Interviewer: The target is an HPt (histidine-containing phosphotransfer) domain-containing protein from Marinomonas: MQDFDIVDYGNRLGNNKMLMTLVAKEFLTEGAGLVEQIMAQAAADDWNAVARTAHRIKGASAEVSGLAMSATAQQLEVVLEKQDIDAAKQVLEQLQKDYVALASALSNSAF

The starting nanobody, numbered sequentially along its chain, is: QVQLVESGGGLVQAGDSLRLSCAASGRTFSTIAAGWFRQALGKEREFVAVIMWDSGRTYYTDSVKGRFTISRDNAKNTVYLQMNSLKPEDTAVYYCARQVNNSGGGDDPDEPYDYWGQGTQVTVSS

Here is the predicted structure of the unmutated complex.
Amino acid sequence: MQDFDIVDYGNRLGNNKMLMTLVAKEFLTEGAGLVEQIMAQAAADDWNAVARTAHRIKGASAEVSGLAMSATAQQLEVVLEKQDIDAAKQVLEQLQKDYVALASALSNSAF
Amino acid sequence: QVQLVESGGGLVQAGDSLRLSCAASGRTFSTIAAGWFRQALGKEREFVAVIMWDSGRTYYTDSVKGRFTISRDNAKNTVYLQMNSLKPEDTAVYYCARQVNNSGGGDDPDEPYDYWGQGTQVTVSS
């Protein structure tokens, strides 16, 4: 799964460079906060909150065509629905890696 | 040929609301995005709001978030900007624009909008 699909991103936003820059900038701020939040929720064993924040992360990452991160957030929802906490912890580690990769790709993109 | 005509501007006091309209006339076309821009005296034109036509997703510049709402009426081929809690800093000529092709506005890659209105003045007094 790609970290960032720039072709899909352009198609979603009409290849509107001003808008693509704006949406990416908003995600870099919001996404960092969501990742920090979900990790804190997991550390507090608040798995209902983790599931709600995973849903937000799935939507936010999809808006910037962060396909890997969105898929990982969806997987987190799935494993939590099954109450598989050990799997959820592993998926959370992957989610952090996916965020770092997506943030790097967005920051390095010339729209 | 397509023409975009803005209306609804005027002189209001701080805290008031205004609703701008942008009606498209002329030949039928597919819209990708519709937006509002503004230009205050002595400043560059700046982005205010945009709506992606098919998805309905909206985006705003930071200074108007929570106060302005862009919307569309497909049947009337009209785009609206509801401006609430107006501030003197919102004083500007407001322009609507439409993007109808996916190439980023033809020969100018930083100008994706194909059609522009002539503008409507909004003045917000303290």

Designer: Every structure and binding outcome here is computed, and none is measured.

Interviewer: What does Tyr59Leu do in the binder's CDR2?

Designer: Predicted binding is unchanged, so the starting design remains the template, the best design so far. Tyrosine rests against the target's helical Leu22 and Val23, which leucine only grazes. Salt bridges from binder Arg57 and Asp110 to target Glu26 and Lys17 appear and may compensate.

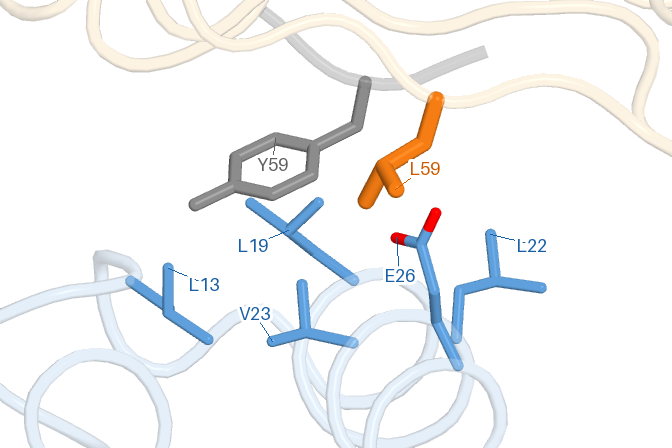
Tyr59Leu, with the old side chain gray, the new one orange and target residues, including Leu22 and Val23, blue. These views use one predicted model apiece and draw its polar contacts as dashes; a bond that most other predictions lack is treated as absent in the text.

Interviewer: And Gln99Arg, in CDR3?

Designer: It is predicted to impair binding. Glutamine lightly touches the target's loop residues Gly14 and Asn16. A long, charged arginine may fit poorly there, but the mutant has no reliable pose to show why.

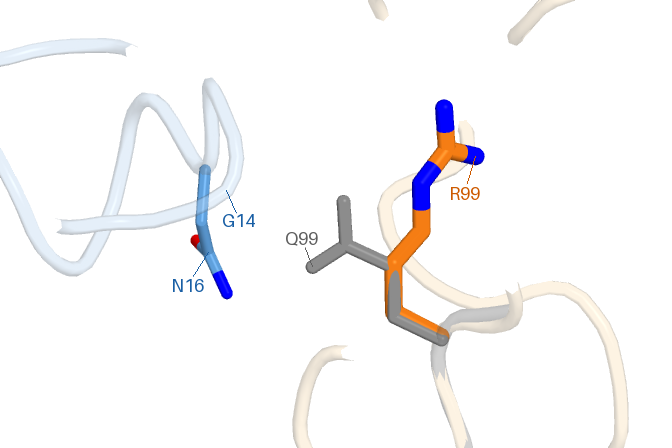
Gln99Arg, overlaid on the earlier pose, beside target Gly14 and Asn16.

Interviewer: What about Tyr59Val with Asn102Gln?

Designer: Predicted affinity falls sharply. Both Tyr59's contact with the target helix and CDR3 Asn102's hydrogen bond to target Asn15 are at stake. The mutant cannot be placed confidently, and neither substitution can be singled out.

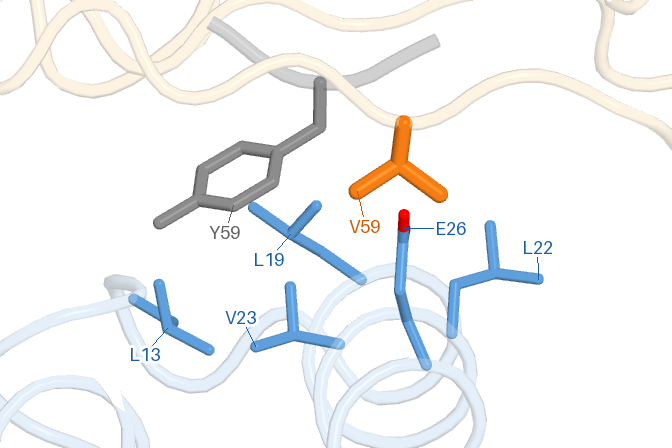
Tyr59Val near target Leu22, Val23 and Glu26.

Interviewer: How do Gln99Leu and Pro112Gly fare in CDR3?

Designer: Predicted binding is stronger, and this mutant becomes the template. Leu99 settles against target Asn16, which glutamine only brushes, while binder position 112 stays in faint contact with it. Closer packing or a more flexible backbone may outweigh the loss of binder Asn102's hydrogen bond.

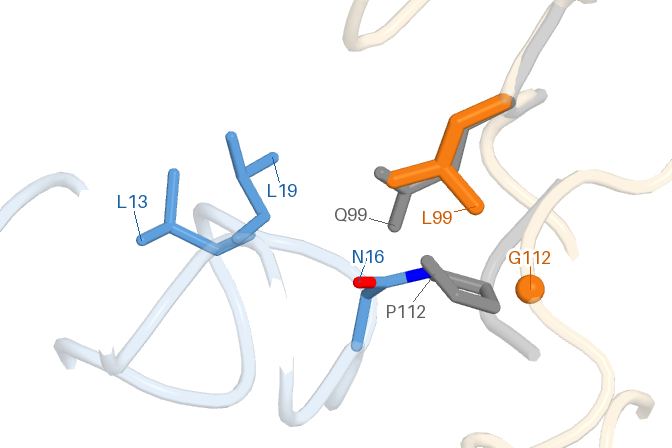
Gln99Leu and Pro112Gly near target Asn16 and Leu19, with the old binder overlaid on the new pose.

Interviewer: What happens with Leu99Tyr and Tyr113Asn?

Designer: Predicted binding is much weaker. Tyr99 reaches target Leu19 as well as Asn16, while CDR3 position 113 trades packing against target Met18 for a hydrogen bond to the target's Gly14 backbone. The pose shifts, and binder Val50 and Met52 leave Leu19. The new contacts apparently cannot replace that nonpolar fit.

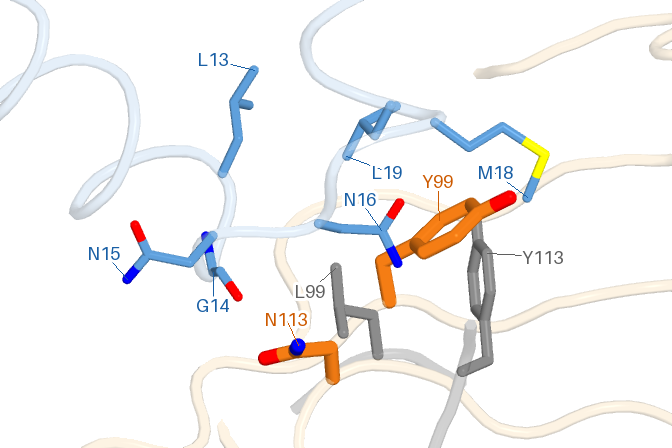
Leu99Tyr and Tyr113Asn with target Gly14, Asn16, Met18 and Leu19.

Interviewer: And Ile32Pro, in CDR1?

Designer: Predicted affinity falls. Isoleucine lies against target Leu13, whereas proline meets target Leu19 in a shifted pose. Binder Val50, Met52 and Leu99 lose existing contacts, perhaps because proline's rigid ring changes how the loops sit.

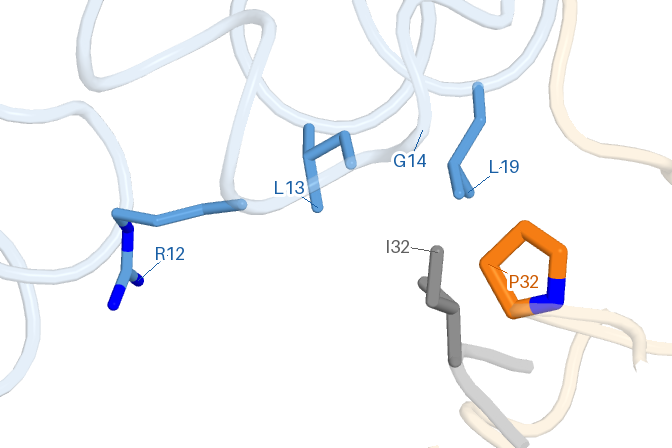
Ile32Pro near target Leu13 and Leu19.

Interviewer: What do Asp110Asn and Tyr113Phe do?

Designer: Together they are predicted to improve binding, and both join the template. Binder position 110 has no stable contact before or after. Phe113 keeps the contact with target Met18, and binder Asn102 regains its hydrogen bond to target Asn15. A ring without a hydroxyl may suit the nonpolar methionine, though the substitutions are not separated.

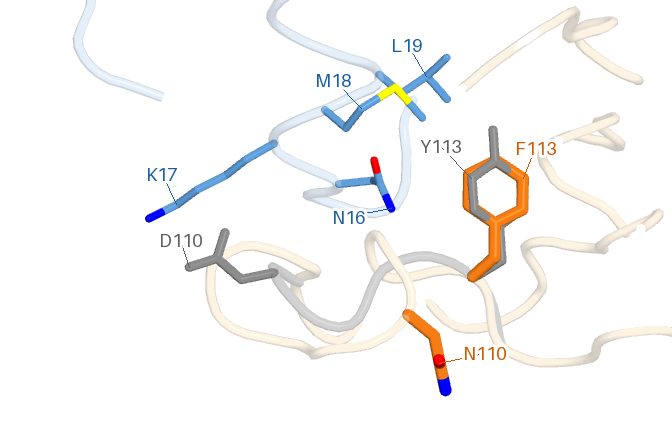
Tyr113Phe and Asp110Asn near target Lys17 and Met18.

Interviewer: How about Leu99Gln with Phe113Leu?

Designer: Predicted binding weakens. Gln99 hydrogen-bonds to target Asn16, but Leu113 meets target Leu19 instead of Met18, and binder Asn102 loses its hold on the target loop. Removing the ring from Met18 may be part of the cost.

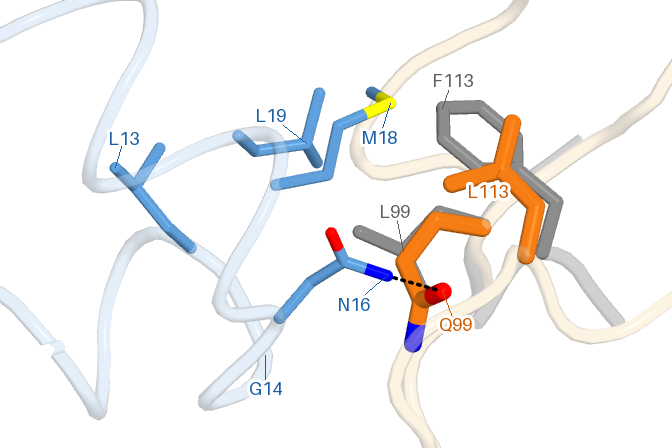
Leu99Gln and Phe113Leu with target Asn16, Met18 and Leu19.

Interviewer: And Val50Ile with Leu99Glu?

Designer: Predicted affinity holds level, so the template stays. In CDR2, the larger Ile50 extends from target Leu19 to Met18 and Leu22, while Glu99 hydrogen-bonds to target Asn16. These gains may be offset as binder Met52 leaves target Leu13 and Leu19, and binder Arg57 leaves target Glu63.

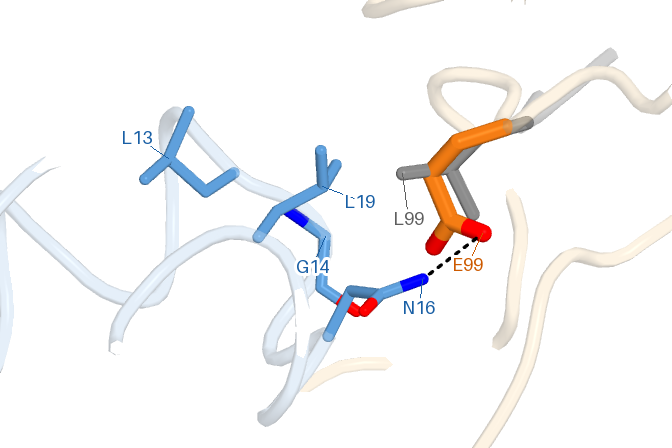
Leu99Glu beside target Asn16 and Leu19.

Interviewer: What comes of Met52Phe and Tyr59Thr, both in CDR2?

Designer: The pair is predicted to impair binding. Phe52 keeps target Leu13 and Leu19 and adds Val23. Thr59 gives up target Val23 and a hydrogen bond to Glu63, bonding to Glu26 instead. The salt bridge to Glu26 passes from binder Lys65 to Arg57. Small, polar threonine may cover this helix poorly, but phenylalanine could also be responsible.

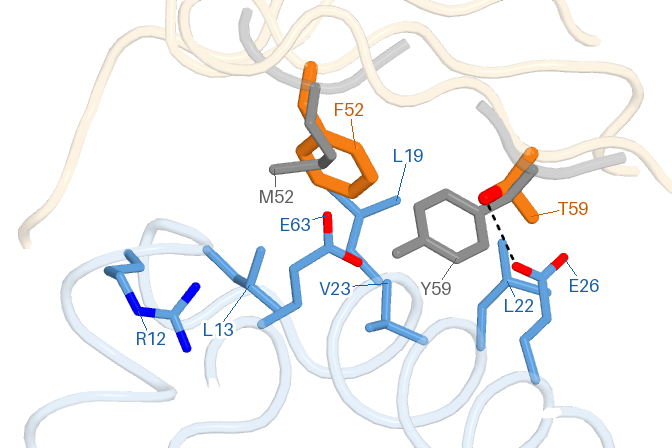
Tyr59Thr and Met52Phe with target Leu13, Leu19, Val23 and Glu26.

Interviewer: What about Ser55Tyr with Gly106Gln?

Designer: Predicted binding is about the same, and neither is kept. Ser55 in CDR2 skims target Glu63, and Gly106 in CDR3 skims target Lys17. The larger replacements find no lasting partner, which suggests room at these edges.

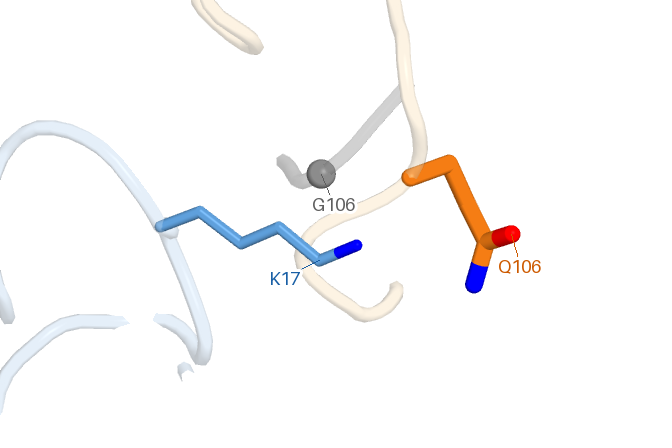
Gly106Gln near target Lys17.

Interviewer: And Asn102Arg?

Designer: Predicted affinity hardly moves, and the template stands. Asparagine touches target Gly14 and hydrogen-bonds to Asn15, while arginine makes no steady contact. That bond therefore seems dispensable, perhaps because water can satisfy the same groups.

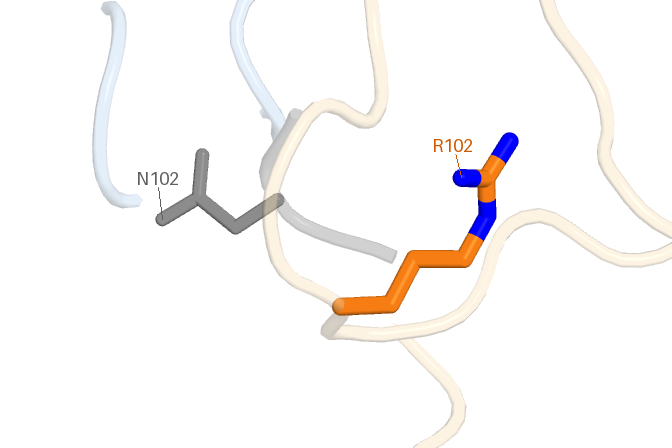
Asn102Arg, with the old binder overlaid on the new pose and no target residue close enough to draw.

Interviewer: How do Val50Trp and Gly106Tyr fare?

Designer: Predicted affinity drops steeply. Trp50 keeps target Leu19 and adds Met18, while Tyr106 has no stable contact. The contacts do not explain the drop, though tryptophan may be too bulky for this central position.

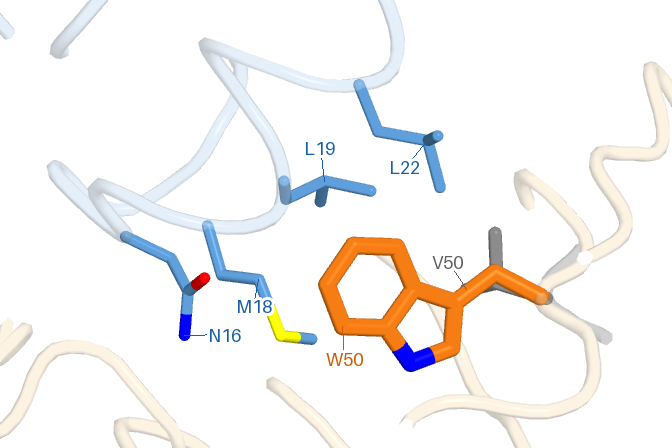
Val50Trp with target Met18, Leu19 and Leu22.

Interviewer: What does Met52Leu do?

Designer: It is predicted to improve binding and enters the template. Both side chains sit against target Leu13 and Leu19, so the contacts alone give no reason. Leucine is less flexible than methionine and may lose less freedom on filling the same nonpolar space.

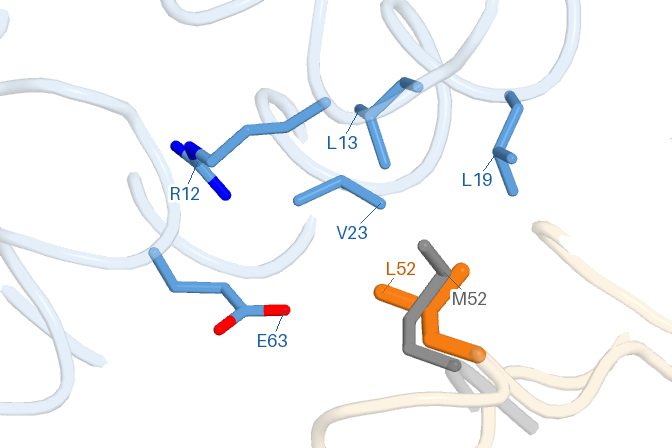
Met52Leu beside target Leu13 and Leu19.

Interviewer: And Leu99Pro?

Designer: Predicted binding is weaker. Leucine's close contact with target Asn16 becomes a glancing one. Despite new contacts elsewhere, binder Leu52 leaves target Leu19, and binder Glu111 loses its backbone hydrogen bond to Asn16. Proline may be too short or may constrain CDR3.

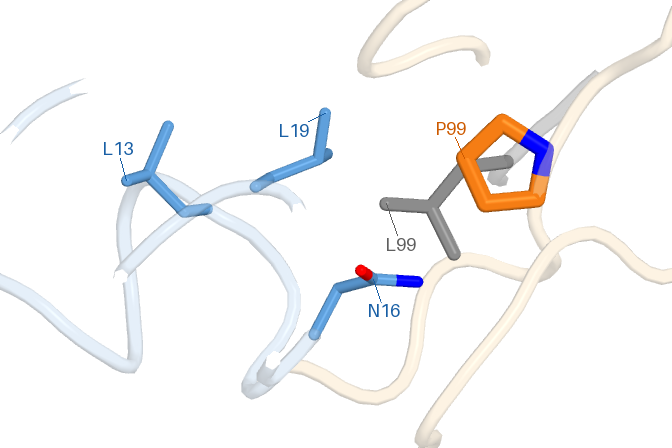
Leu99Pro near target Leu13, Asn16 and Leu19.

Interviewer: What happens with Ser55Leu and Arg57Tyr in CDR2?

Designer: Predicted affinity falls. Serine's hydrogen bond to target Glu63 and arginine's salt bridge to target Glu30 disappear, although Tyr57 still touches Glu63 and binder Tyr59 gains a hydrogen bond to it. Since another mutant tolerates replacing Ser55, losing the positive charge beside these glutamates is the likelier cause.

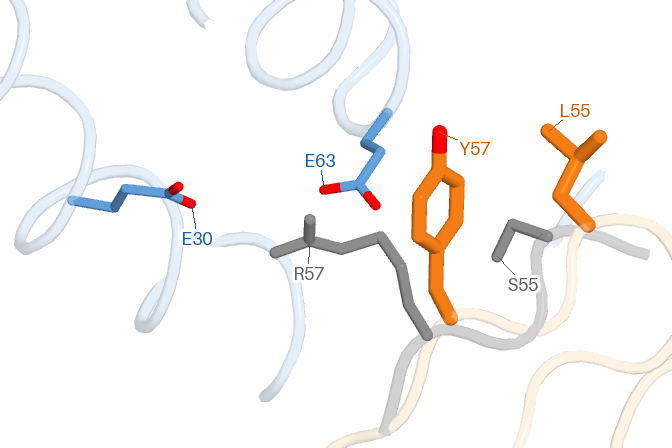
Arg57Tyr and Ser55Leu with target Glu30 and Glu63.

Interviewer: And Thr58Ala with Asn110Asp?

Designer: Predicted binding is essentially unchanged, so neither is adopted. Neither position holds a steady contact before or after, though binder Arg57 loses target Glu63 and binder Glu111 loses target Asn16. Tolerance of aspartate hints that Phe113 matters more in the earlier Asp110Asn and Tyr113Phe pair.

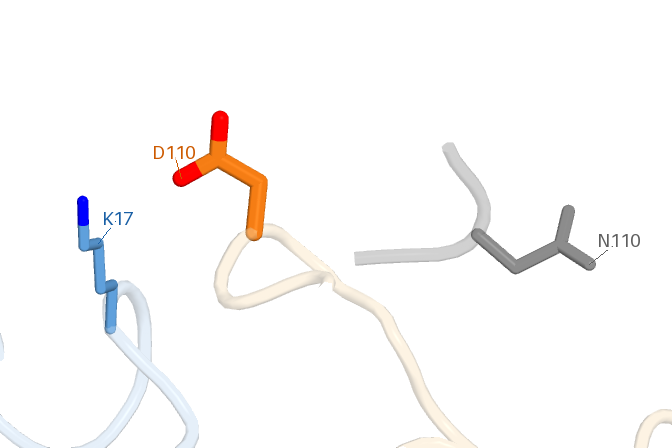
Asn110Asp near target Lys17, with the old binder overlaid on the new pose.

Interviewer: Which design is best overall?

Designer: The template carrying Met52Leu, Gln99Leu, Asp110Asn, Pro112Gly and Tyr113Phe. Its predicted binding is far stronger than the starting design's, and its interface is confidently modelled. Its sequence is: QVQLVESGGGLVQAGDSLRLSCAASGRTFSTIAAGWFRQALGKEREFVAVILWDSGRTYYTDSVKGRFTISRDNAKNTVYLQMNSLKPEDTAVYYCARLVNNSGGGDDPNEGFDYWGQGTQVTVSS

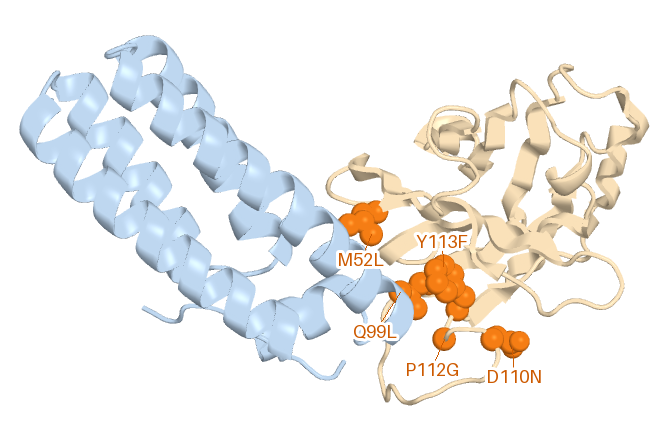
The final complex, with the target pale blue, the binder pale orange and side chains that differ from the start as orange spheres.

Interviewer: What does this target want from a binder?

Designer: The predictions favor nonpolar cover for target Leu13, Met18, Leu19, Leu22 and Val23. On the binder, that means aliphatic side chains at 32, 50 and 52, with leucine preferred at 52, and phenylalanine at 113 joining framework Phe37 and Phe47 around Met18. Position 59 accepts tyrosine or leucine. Leu99, paired with Gly112, suits the target's Asn16 loop, although glutamate at 99 is tolerated alongside Ile50. The target's acidic Glu26, Glu30 and Glu63 are met by the binder's positive Lys65 and Arg57 and polar Ser55.

The predictions disfavor proline at binder positions 32 and 99, and arginine at 99. With less certainty, because they come from paired substitutions, they also disfavor tryptophan at 50, small branched residues at 59, and losing the ring at 113 or the charge at 57. An added contact or hydrogen bond does not by itself mean stronger predicted binding.